A phenylalanine juts from a helix of large ribosomal subunit protein uL29 of Alkaliphilus metalliredigens, and the heavy chain of a designed antibody Fv gathers around it. Elsewhere, this mostly helical site mixes lysines and arginines with nonpolar side chains.

Target sequence: MKTNELRDMTDVELNQKLSDLKSELFNLRFQLATGQLENPLRIRNVRKDIARLKTILRENELKQVRA

Starting design: VH: QVQLVQSGAEVKKPGASVKVSCKASGYTLTYYPINWVRQAPGQGLEWMGWIFPGNGKTDYAQKVQGRVTMTADTSTSTAYMDLRSLRSDDTAVYYCARMVNDEDIRGMDVWGQGTTVTVSS VL: DIVMTQTPLSLSVTPGQPASISCKSSQSLYTSELGNLFYWYLQKPGQPPQLLIYEASNRASGVPDRFSGSGSGTDFTLKISRVEAEDVGIYYCMQSLRLPYTFGQGTKVEIK

Backbone model:
């Protein structure tokens, strides 16, 4: 998911997406822990998307404080 | 800040059950797994299992499989561990711990204060 | 199950002196995407365990820089550059690569 797509989302949408990504990451970690994970690069991509979401949510929080 | 607060000590007879609660505050319970780890007197740490409150998935250590149920109530931000058919070797301090596994793989970064369960005849 | 073996099991240290604890896993804990799924915990007397080191070498929040972790694969080391009275307790290593998650036996650190 691209950063500009995320910046067009509301905080409600961003928090829902964050919850979904954390659920996916848990499932991928579970697959790793049971030896069933086929594509370990998916873990990397999900972690990157989580980091991007957290950055955008932090930026939105700072805009609200200044406004 | 982020806290896990557990229910109080329990004294049980063999064959009984115990249910330990773990109330989370300062974060969204559904974002991270809750692990349960126990420590028998004078012994090391033993992982019992986990629950992911976001979807209710669980996994249990073989030693307690069939006797343990882990649940979560997201409306009260509380996780539970129910251990049945108690034996004297279940005497331990039981801890809940949050497992952070997002962009930082921090492991069990926040632990509850522990709940002492004593099983004696 | 992955076996975690700590050495020594007990360590008595003069205040201000260094300490070193080793942990060996029965299989490699390194992953290309997540690094080493290896952790150090400290359990101070009468307290729950607390996270010290994650991913083999990263200090958890609030952990003093006198604590450092190193190692990769199967061999890991925790070093305390200058032991203080507050560092007394039992140190545990842990792995999160495979279920069940497993801990080392613990290393008791005391001040002499």
């Amino acid at each position: 998911m691209k950063t500009n797509e995320l910046r067009d989302m509301t905080d409600v949408e961003l928090n829902q997406k964050l919850s979904d990504l954390k659920s996916e990451l848990f499932n991928l970690r579970f697959q790793l822990a049971t030896g069933q994970l086929e594509n370990p690069l998916r873990i990397r991509n999900v972690r990157k998307d989580i980091a991007r979401l957290k950055t955008i949510l932090r930026e939105n929080e700072l805009k609200q404080v200044r406004a | 800040q982020v806290q896990l607060v557990q229910s109080g000590a329990e004294v049980k007879k063999p064959g009984a059950s115990v249910k330990v609660s773990c109330k989370a505050s300062g974060y969204t319970l559904t974002y991270y797994p809750i692990n349960w780890v126990r420590q028998a007197p004078g012994q090391g740490l033993e992982w019992m299992g986990w629950i992911f409150p976001g979807n209710g998935k669980t996994d249990y250590a073989q030693k307690v499989q069939g006797r343990v149920t882990m649940t979560a109530d997201t409306s009260t931000s509380t996780a539970y561990m129910d251990l049945r058919s108690l034996r004297s070797d279940d005497t331990a301090v039981y801890y809940c711990a949050r497992m952070v596994n997002d962009e930082d793989i921090r492991g069990m970064d926040v632990w509850g204060q522990g709940t002492t369960v004593t099983v004696s005849s | 199950d992955i076996v975690m073996t700590q050495t020594p099991l007990s360590l008595s240290v003069t205040p201000g002196q260094p300490a070193s604890i080793s942990c060996k896993s029965s299989q490699s804990l390194y992953t290309s995407e997540l690094g080493n799924l290896f952790y150090w915990y400290l359990q101070k007397p009468g307290q729950p365990p607390q996270l010290l080191i994650y991913e083999a070498s990263n200090r958890a929040s609030g952990v003093p820089d006198r604590f450092s972790g190193s190692g990769s694969g199967t061999d890991f080391t925790l070093k305390i550059s200058r032991v203080e009275a507050e560092d007394v307790g039992i140190y545990y290593c842990m792995q999160s690569l495979r279920l069940p998650y497993t801990f080392g036996q613990g290393t008791k650190v005391e001040i002499k």

Binder residues carry H: for the heavy chain or L: for the light chain, target residues have no prefix, and numbering is sequential along each chain. Every structure and outcome comes from computational prediction, with nothing measured in a laboratory.

At the start, that phenylalanine, F26, lies against H:P33, H:W50, H:F52 and H:K57. Acidic residues of CDR-H3 pair with K22 and K54, while the light chain reaches from R29 and A33 across to R44 and R47. Each candidate is built on the best design so far, called the parent, and compared with it.

The first candidate combines H:Y32F and L:L99I, which are predicted to make the binder far inferior to the parent. In the parent, H:Y32 hydrogen-bonds to K22, and L:L99 rests on F30 and A33, sharing a backbone hydrogen bond with the latter. The variant cannot be placed reliably on the target. Loss of the tyrosine hydroxyl or isoleucine's branching near the backbone could be responsible, and neither change is kept.

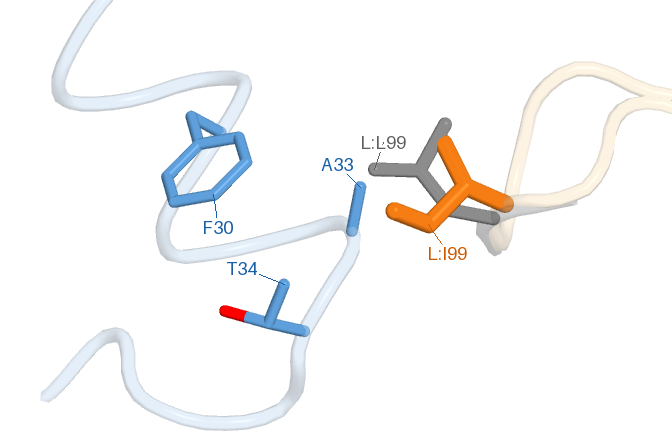
L:L99I laid onto the parent's pose near F30, A33 and T34, with the old side chain gray, the new one orange and target residues blue. In every panel, a dashed line is a polar contact in that particular model; the discussion ignores those that don't recur across predictions.

Given L:S96D, predicted binding to the target rises. The serine offers R29 a backbone hydrogen bond, whereas aspartate forms a salt bridge with it. Placing a negative charge beside the arginine's positive guanidinium group probably explains the gain, and L:S96D is carried forward.

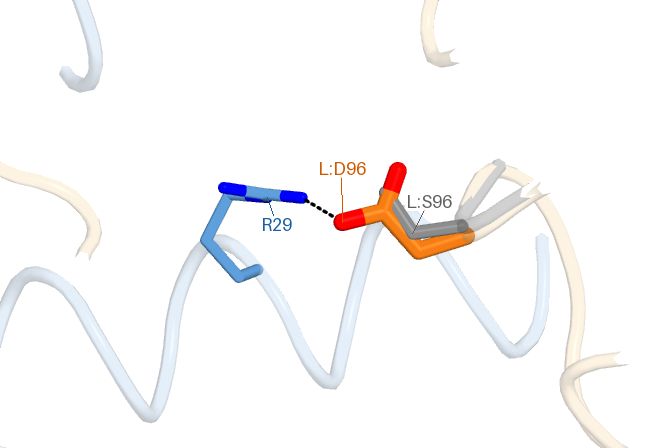
L:S96D beside target residue R29.

The variant with H:Y31W and H:D59I seems, as modelled, to bind about as strongly as the parent. Tryptophan keeps L18 and K22 but exchanges S19 for K54, and the H:Y32 hydrogen bond moves from K22 to K54. Isoleucine lies against F30 as the aspartate does. Contacts appear to be rearranged without net benefit, so the parent stays.

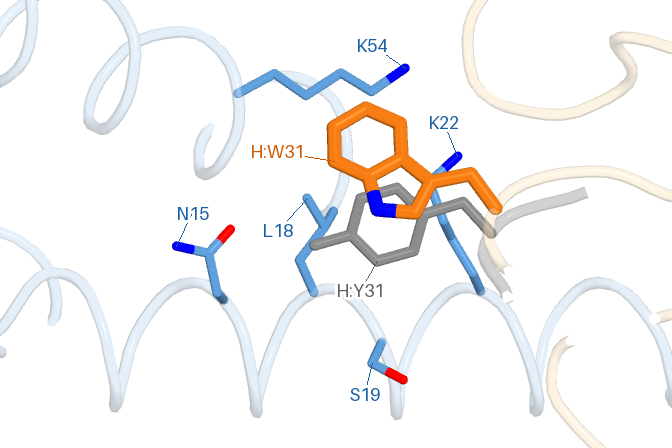
H:Y31W among L18, S19, K22 and K54.

For H:W50I, the computed effect on binding is a decrease. The broad indole ring in CDR-H2 covers both F26 and F30, while isoleucine only grazes F26. The smaller side chain probably cannot span this aromatic patch, and tryptophan is retained.

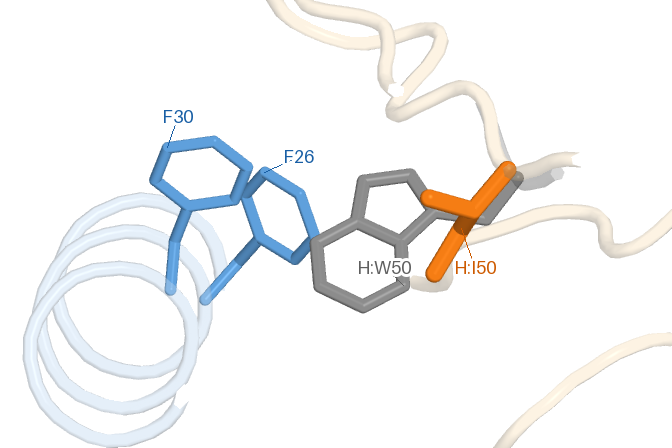
H:W50I facing F26 and F30.

Given H:Y32E and H:D102E, the variant is expected to roughly equal the parent in binding. H:E32 replaces the hydrogen bond to K22 with a salt bridge. H:E102 preserves the bridges to K22 and K54 and adds a backbone hydrogen bond to R47, but L:L34 loses contact with R29 and R47. Gains and losses may cancel, and the pair is set aside.

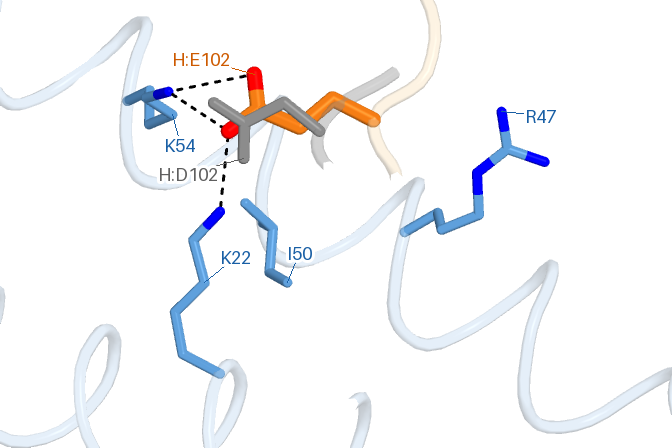
H:D102E with K22, R47 and K54.

In terms of predicted binding, H:R106Q leaves the binder on par with the parent. The arginine in CDR-H3 sits close to the likewise positive R47, which glutamine scarcely reaches. Removing that apparent repulsion brings no clear benefit, suggesting that it costs little here. H:R106 remains.

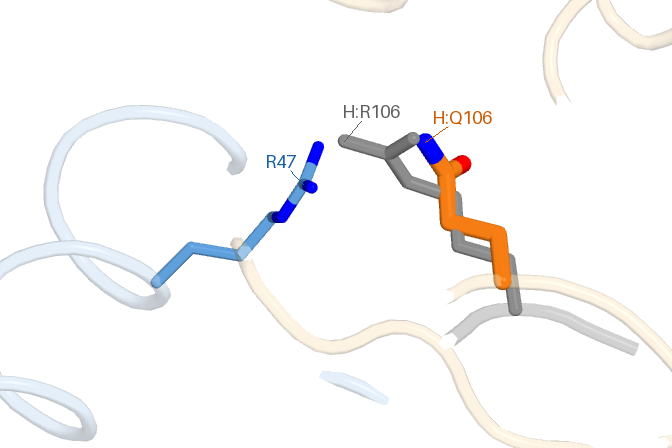
H:R106Q next to R47.

With L:E33Y, modelled binding stays level. The glutamate in CDR-L1 touches P40, L41 and R44 and forms a salt bridge with R44. Tyrosine instead lies against the target's L32, L37, P40 and I43. New nonpolar contact plausibly offsets the lost charge pair, and the change is not adopted.

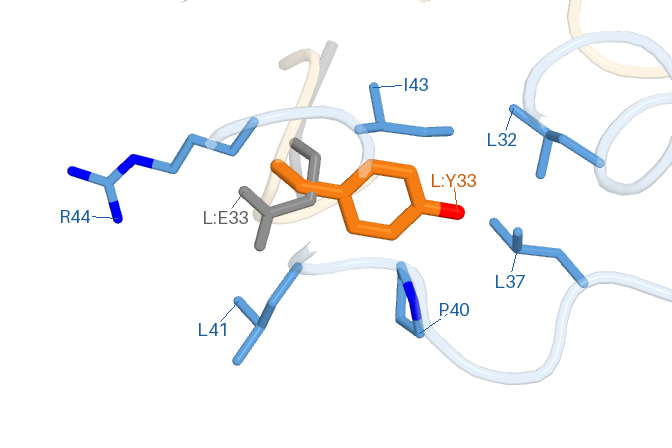
L:E33Y among target residues L32, L37, P40, L41, I43 and R44.

The candidate carrying H:N101D and L:L37F appears in prediction to bind more strongly than the parent. H:N101 only brushes L25 and R29, whereas aspartate settles against both and forms salt bridges with R29 and R47. On the light chain, phenylalanine turns glancing contact with R29 and L32 into close packing. These gains seem to outweigh the loss of the L:E33 bridge to R44 and some L:L34 contacts. Neither change can be credited alone, and both enter the parent.

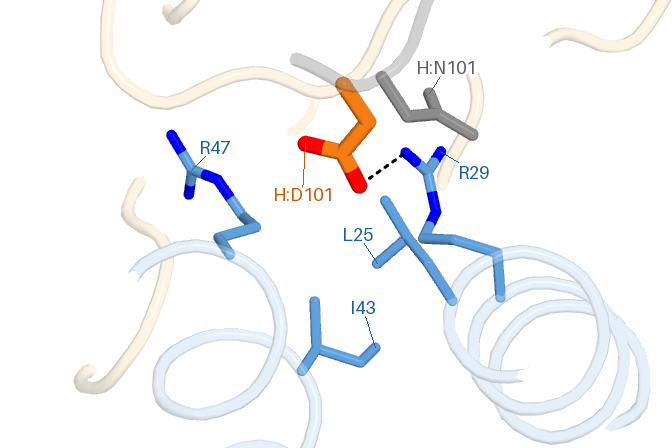
H:N101D with L25, R29, I43 and R47.

For L:E33D, the predicted effect on binding is essentially none. The shorter acid gives up P40, stays against L41 and gains a hydrogen bond to the L41 backbone. This looks like an even exchange, so glutamate stays.

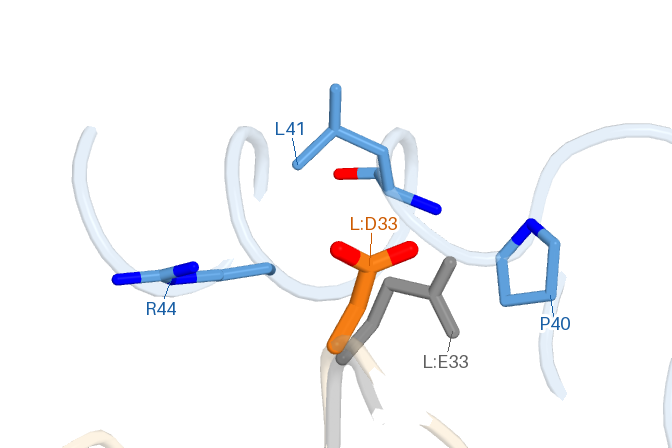
L:E33D near P40, L41 and R44.

Given H:D101N and L:F37R, the variant is expected to fall far short of the parent in binding. Asparagine still touches R29 but forfeits the salt bridges to R29 and R47. Meanwhile, the ring lying on R29 and L32 gives way to a positive charge near R29. Removing attraction while adding repulsion at the same arginine is a likely cause, which new contacts from H:E103 and H:I105 do not offset. Both changes are discarded.

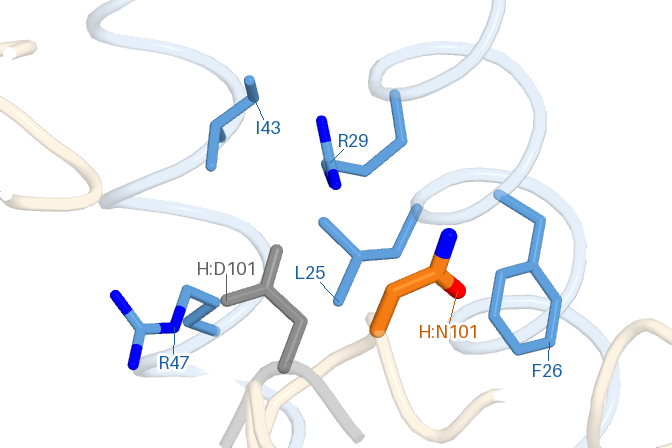
H:D101N amid L25, F26, R29 and R47.

In modelled binding, L:L34Y makes the binder inferior to the parent. Leucine sits against I43 and R44, while tyrosine keeps I43 and trades R44 for R29 and R47. The contacts do not clearly explain the decline, although the larger ring might disturb the arginines paired with H:D101. Leucine is kept.

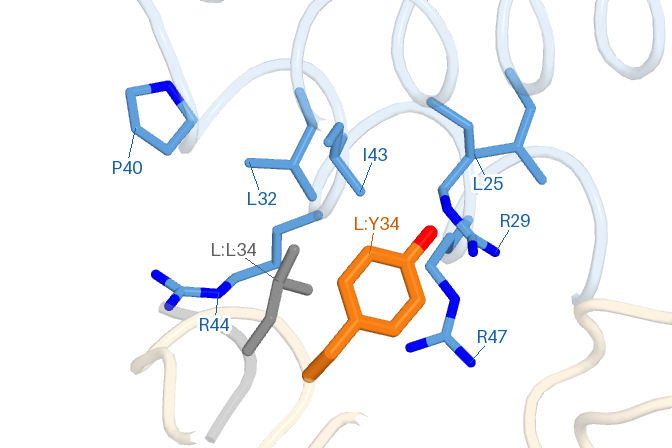
L:L34Y with R29, I43, R44 and R47.

Given H:Y32W, computed binding drops. Tryptophan still lies along K22 but lacks the tyrosine's hydrogen bond to it. H:D102 also loses its bridge to K22, and H:Y31 leaves S19. Together with the earlier phenylalanine and glutamate candidates, this suggests that the position benefits from a side-chain oxygen able to engage a lysine. The parent is unchanged.

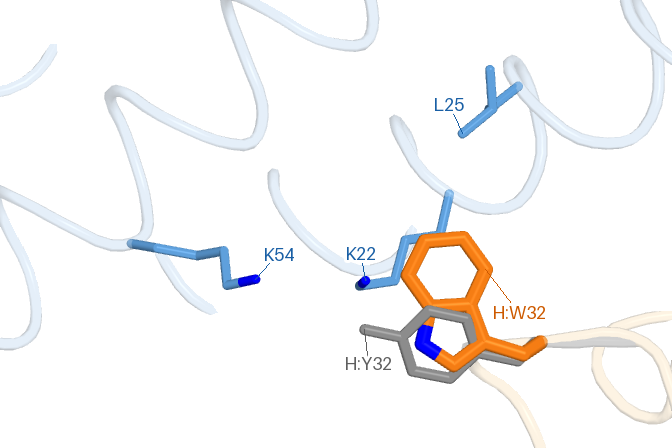
H:Y32W beside K22, L25 and K54.

It seems from the prediction that the L:T31V variant binds more strongly than the parent. Threonine has no consistent target contact, but valine, similar in shape with a methyl replacing the hydroxyl, rests on P40. L:L34 takes over from L:E33 at that proline, and L:E33 regains its salt bridge with R44. A nonpolar side chain probably suits the proline ring and helps seat CDR-L1. This candidate becomes the parent.

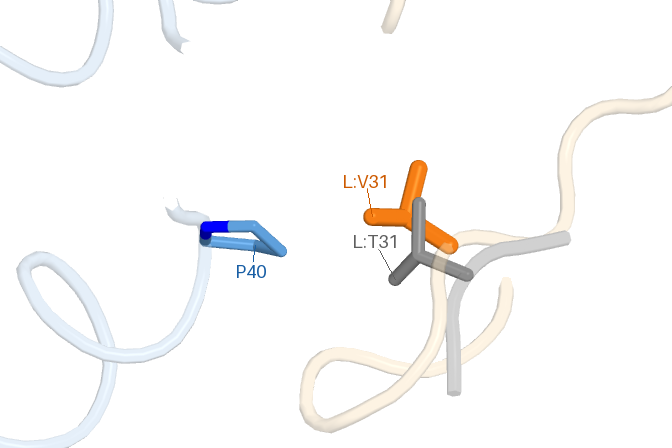
L:T31V next to P40.

For H:E103R with L:D96G, the computed difference in binding is negligible. Arginine loosens the glutamate's contact with A51, and glycine gives up both the salt bridge and the backbone hydrogen bond to R29. The once helpful L:D96 may matter less now that H:D101 also pairs with R29, or a new bridge from L:E55 to R47 may compensate. Neither change is taken up.

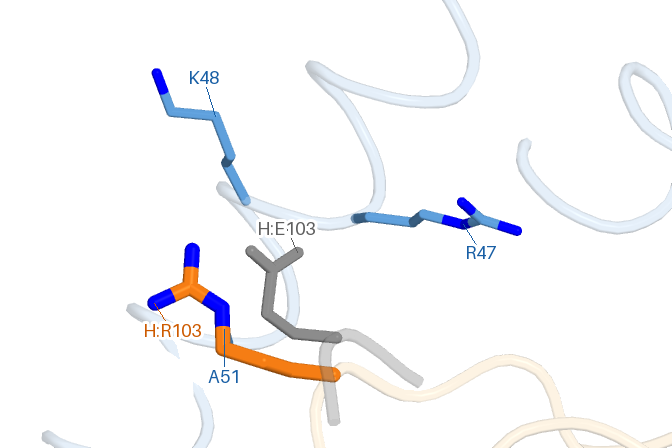
H:E103R near R47, K48 and A51.

Given H:Y31G, the variant is expected to bind about as well as the parent. Tyrosine covers L18, S19 and K22, while glycine hardly reaches K22. That lysine also loses its packing with H:Y32 and its bridge to H:D102. The contacts do not explain why these losses are tolerated, and the parent keeps its tyrosine.

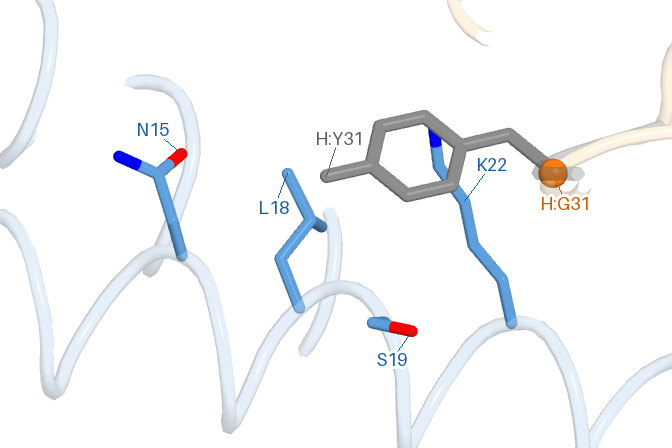
H:Y31G with N15, L18, S19 and K22.

In terms of predicted binding, H:K57M with L:E55Y leaves the binder inferior to the parent. Methionine touches F26 and F30 just as lysine does. Tyrosine replaces a faint contact at R47 with a hydrogen bond to R29, while H:R106 shifts from R47 toward R29 and H:D101 loses its bridge to R47. Disturbance of this charge network is a plausible cause, though the changes are not tested separately. Neither is retained.

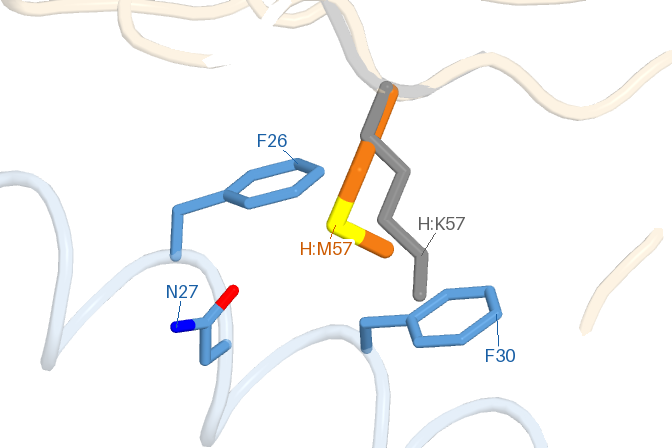
H:K57M beside F26, N27 and F30.

The best design overall carries L:S96D, H:N101D, L:L37F and L:T31V. It has a confidently modelled interface and is predicted to bind far better than the starting design.

Final design: VH: QVQLVQSGAEVKKPGASVKVSCKASGYTLTYYPINWVRQAPGQGLEWMGWIFPGNGKTDYAQKVQGRVTMTADTSTSTAYMDLRSLRSDDTAVYYCARMVDDEDIRGMDVWGQGTTVTVSS VL: DIVMTQTPLSLSVTPGQPASISCKSSQSLYVSELGNFFYWYLQKPGQPPQLLIYEASNRASGVPDRFSGSGSGTDFTLKISRVEAEDVGIYYCMQDLRLPYTFGQGTKVEIK

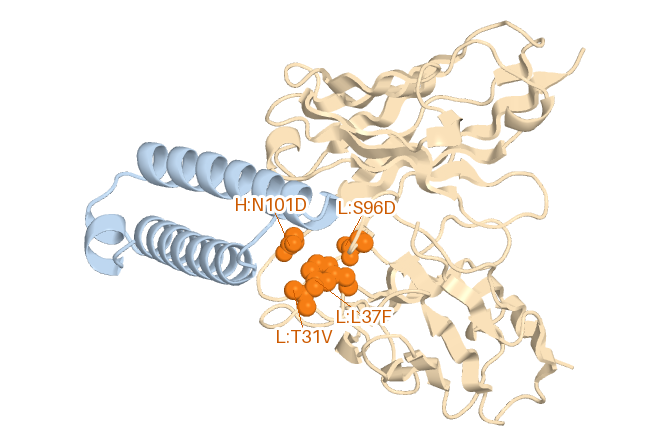
The whole final complex, with the target pale blue, the binder pale orange and side chains that differ from the start as orange spheres.

Against this target, the predictions favor acids placed at the basic residues, with nonpolar packing alongside. Aspartate at H:101 reaches R29 and R47 and is favored together with phenylalanine at L:37, which covers R29 and L32. Aspartate at L:96 also serves R29, although it may be dispensable once that pair is present. Around K22 and K54, the favored arrangement is an acid at H:102 and an oxygen-bearing side chain such as tyrosine at H:32.

For the nonpolar surfaces, the predictions favor tryptophan at H:50 across F26 and F30, valine at L:31 on P40, and leucine at L:34 against I43. Leucine at L:99, on F30 and A33, is prudent to keep, though it is varied only in a pair. Positions H:31, H:106 and L:33 tolerate the alternatives tried. The predictions argue against shrinking H:W50 to isoleucine, putting tryptophan at H:32 or tyrosine at L:34, and combinations that break the H:D101 salt bridges while bringing positive charge toward R29.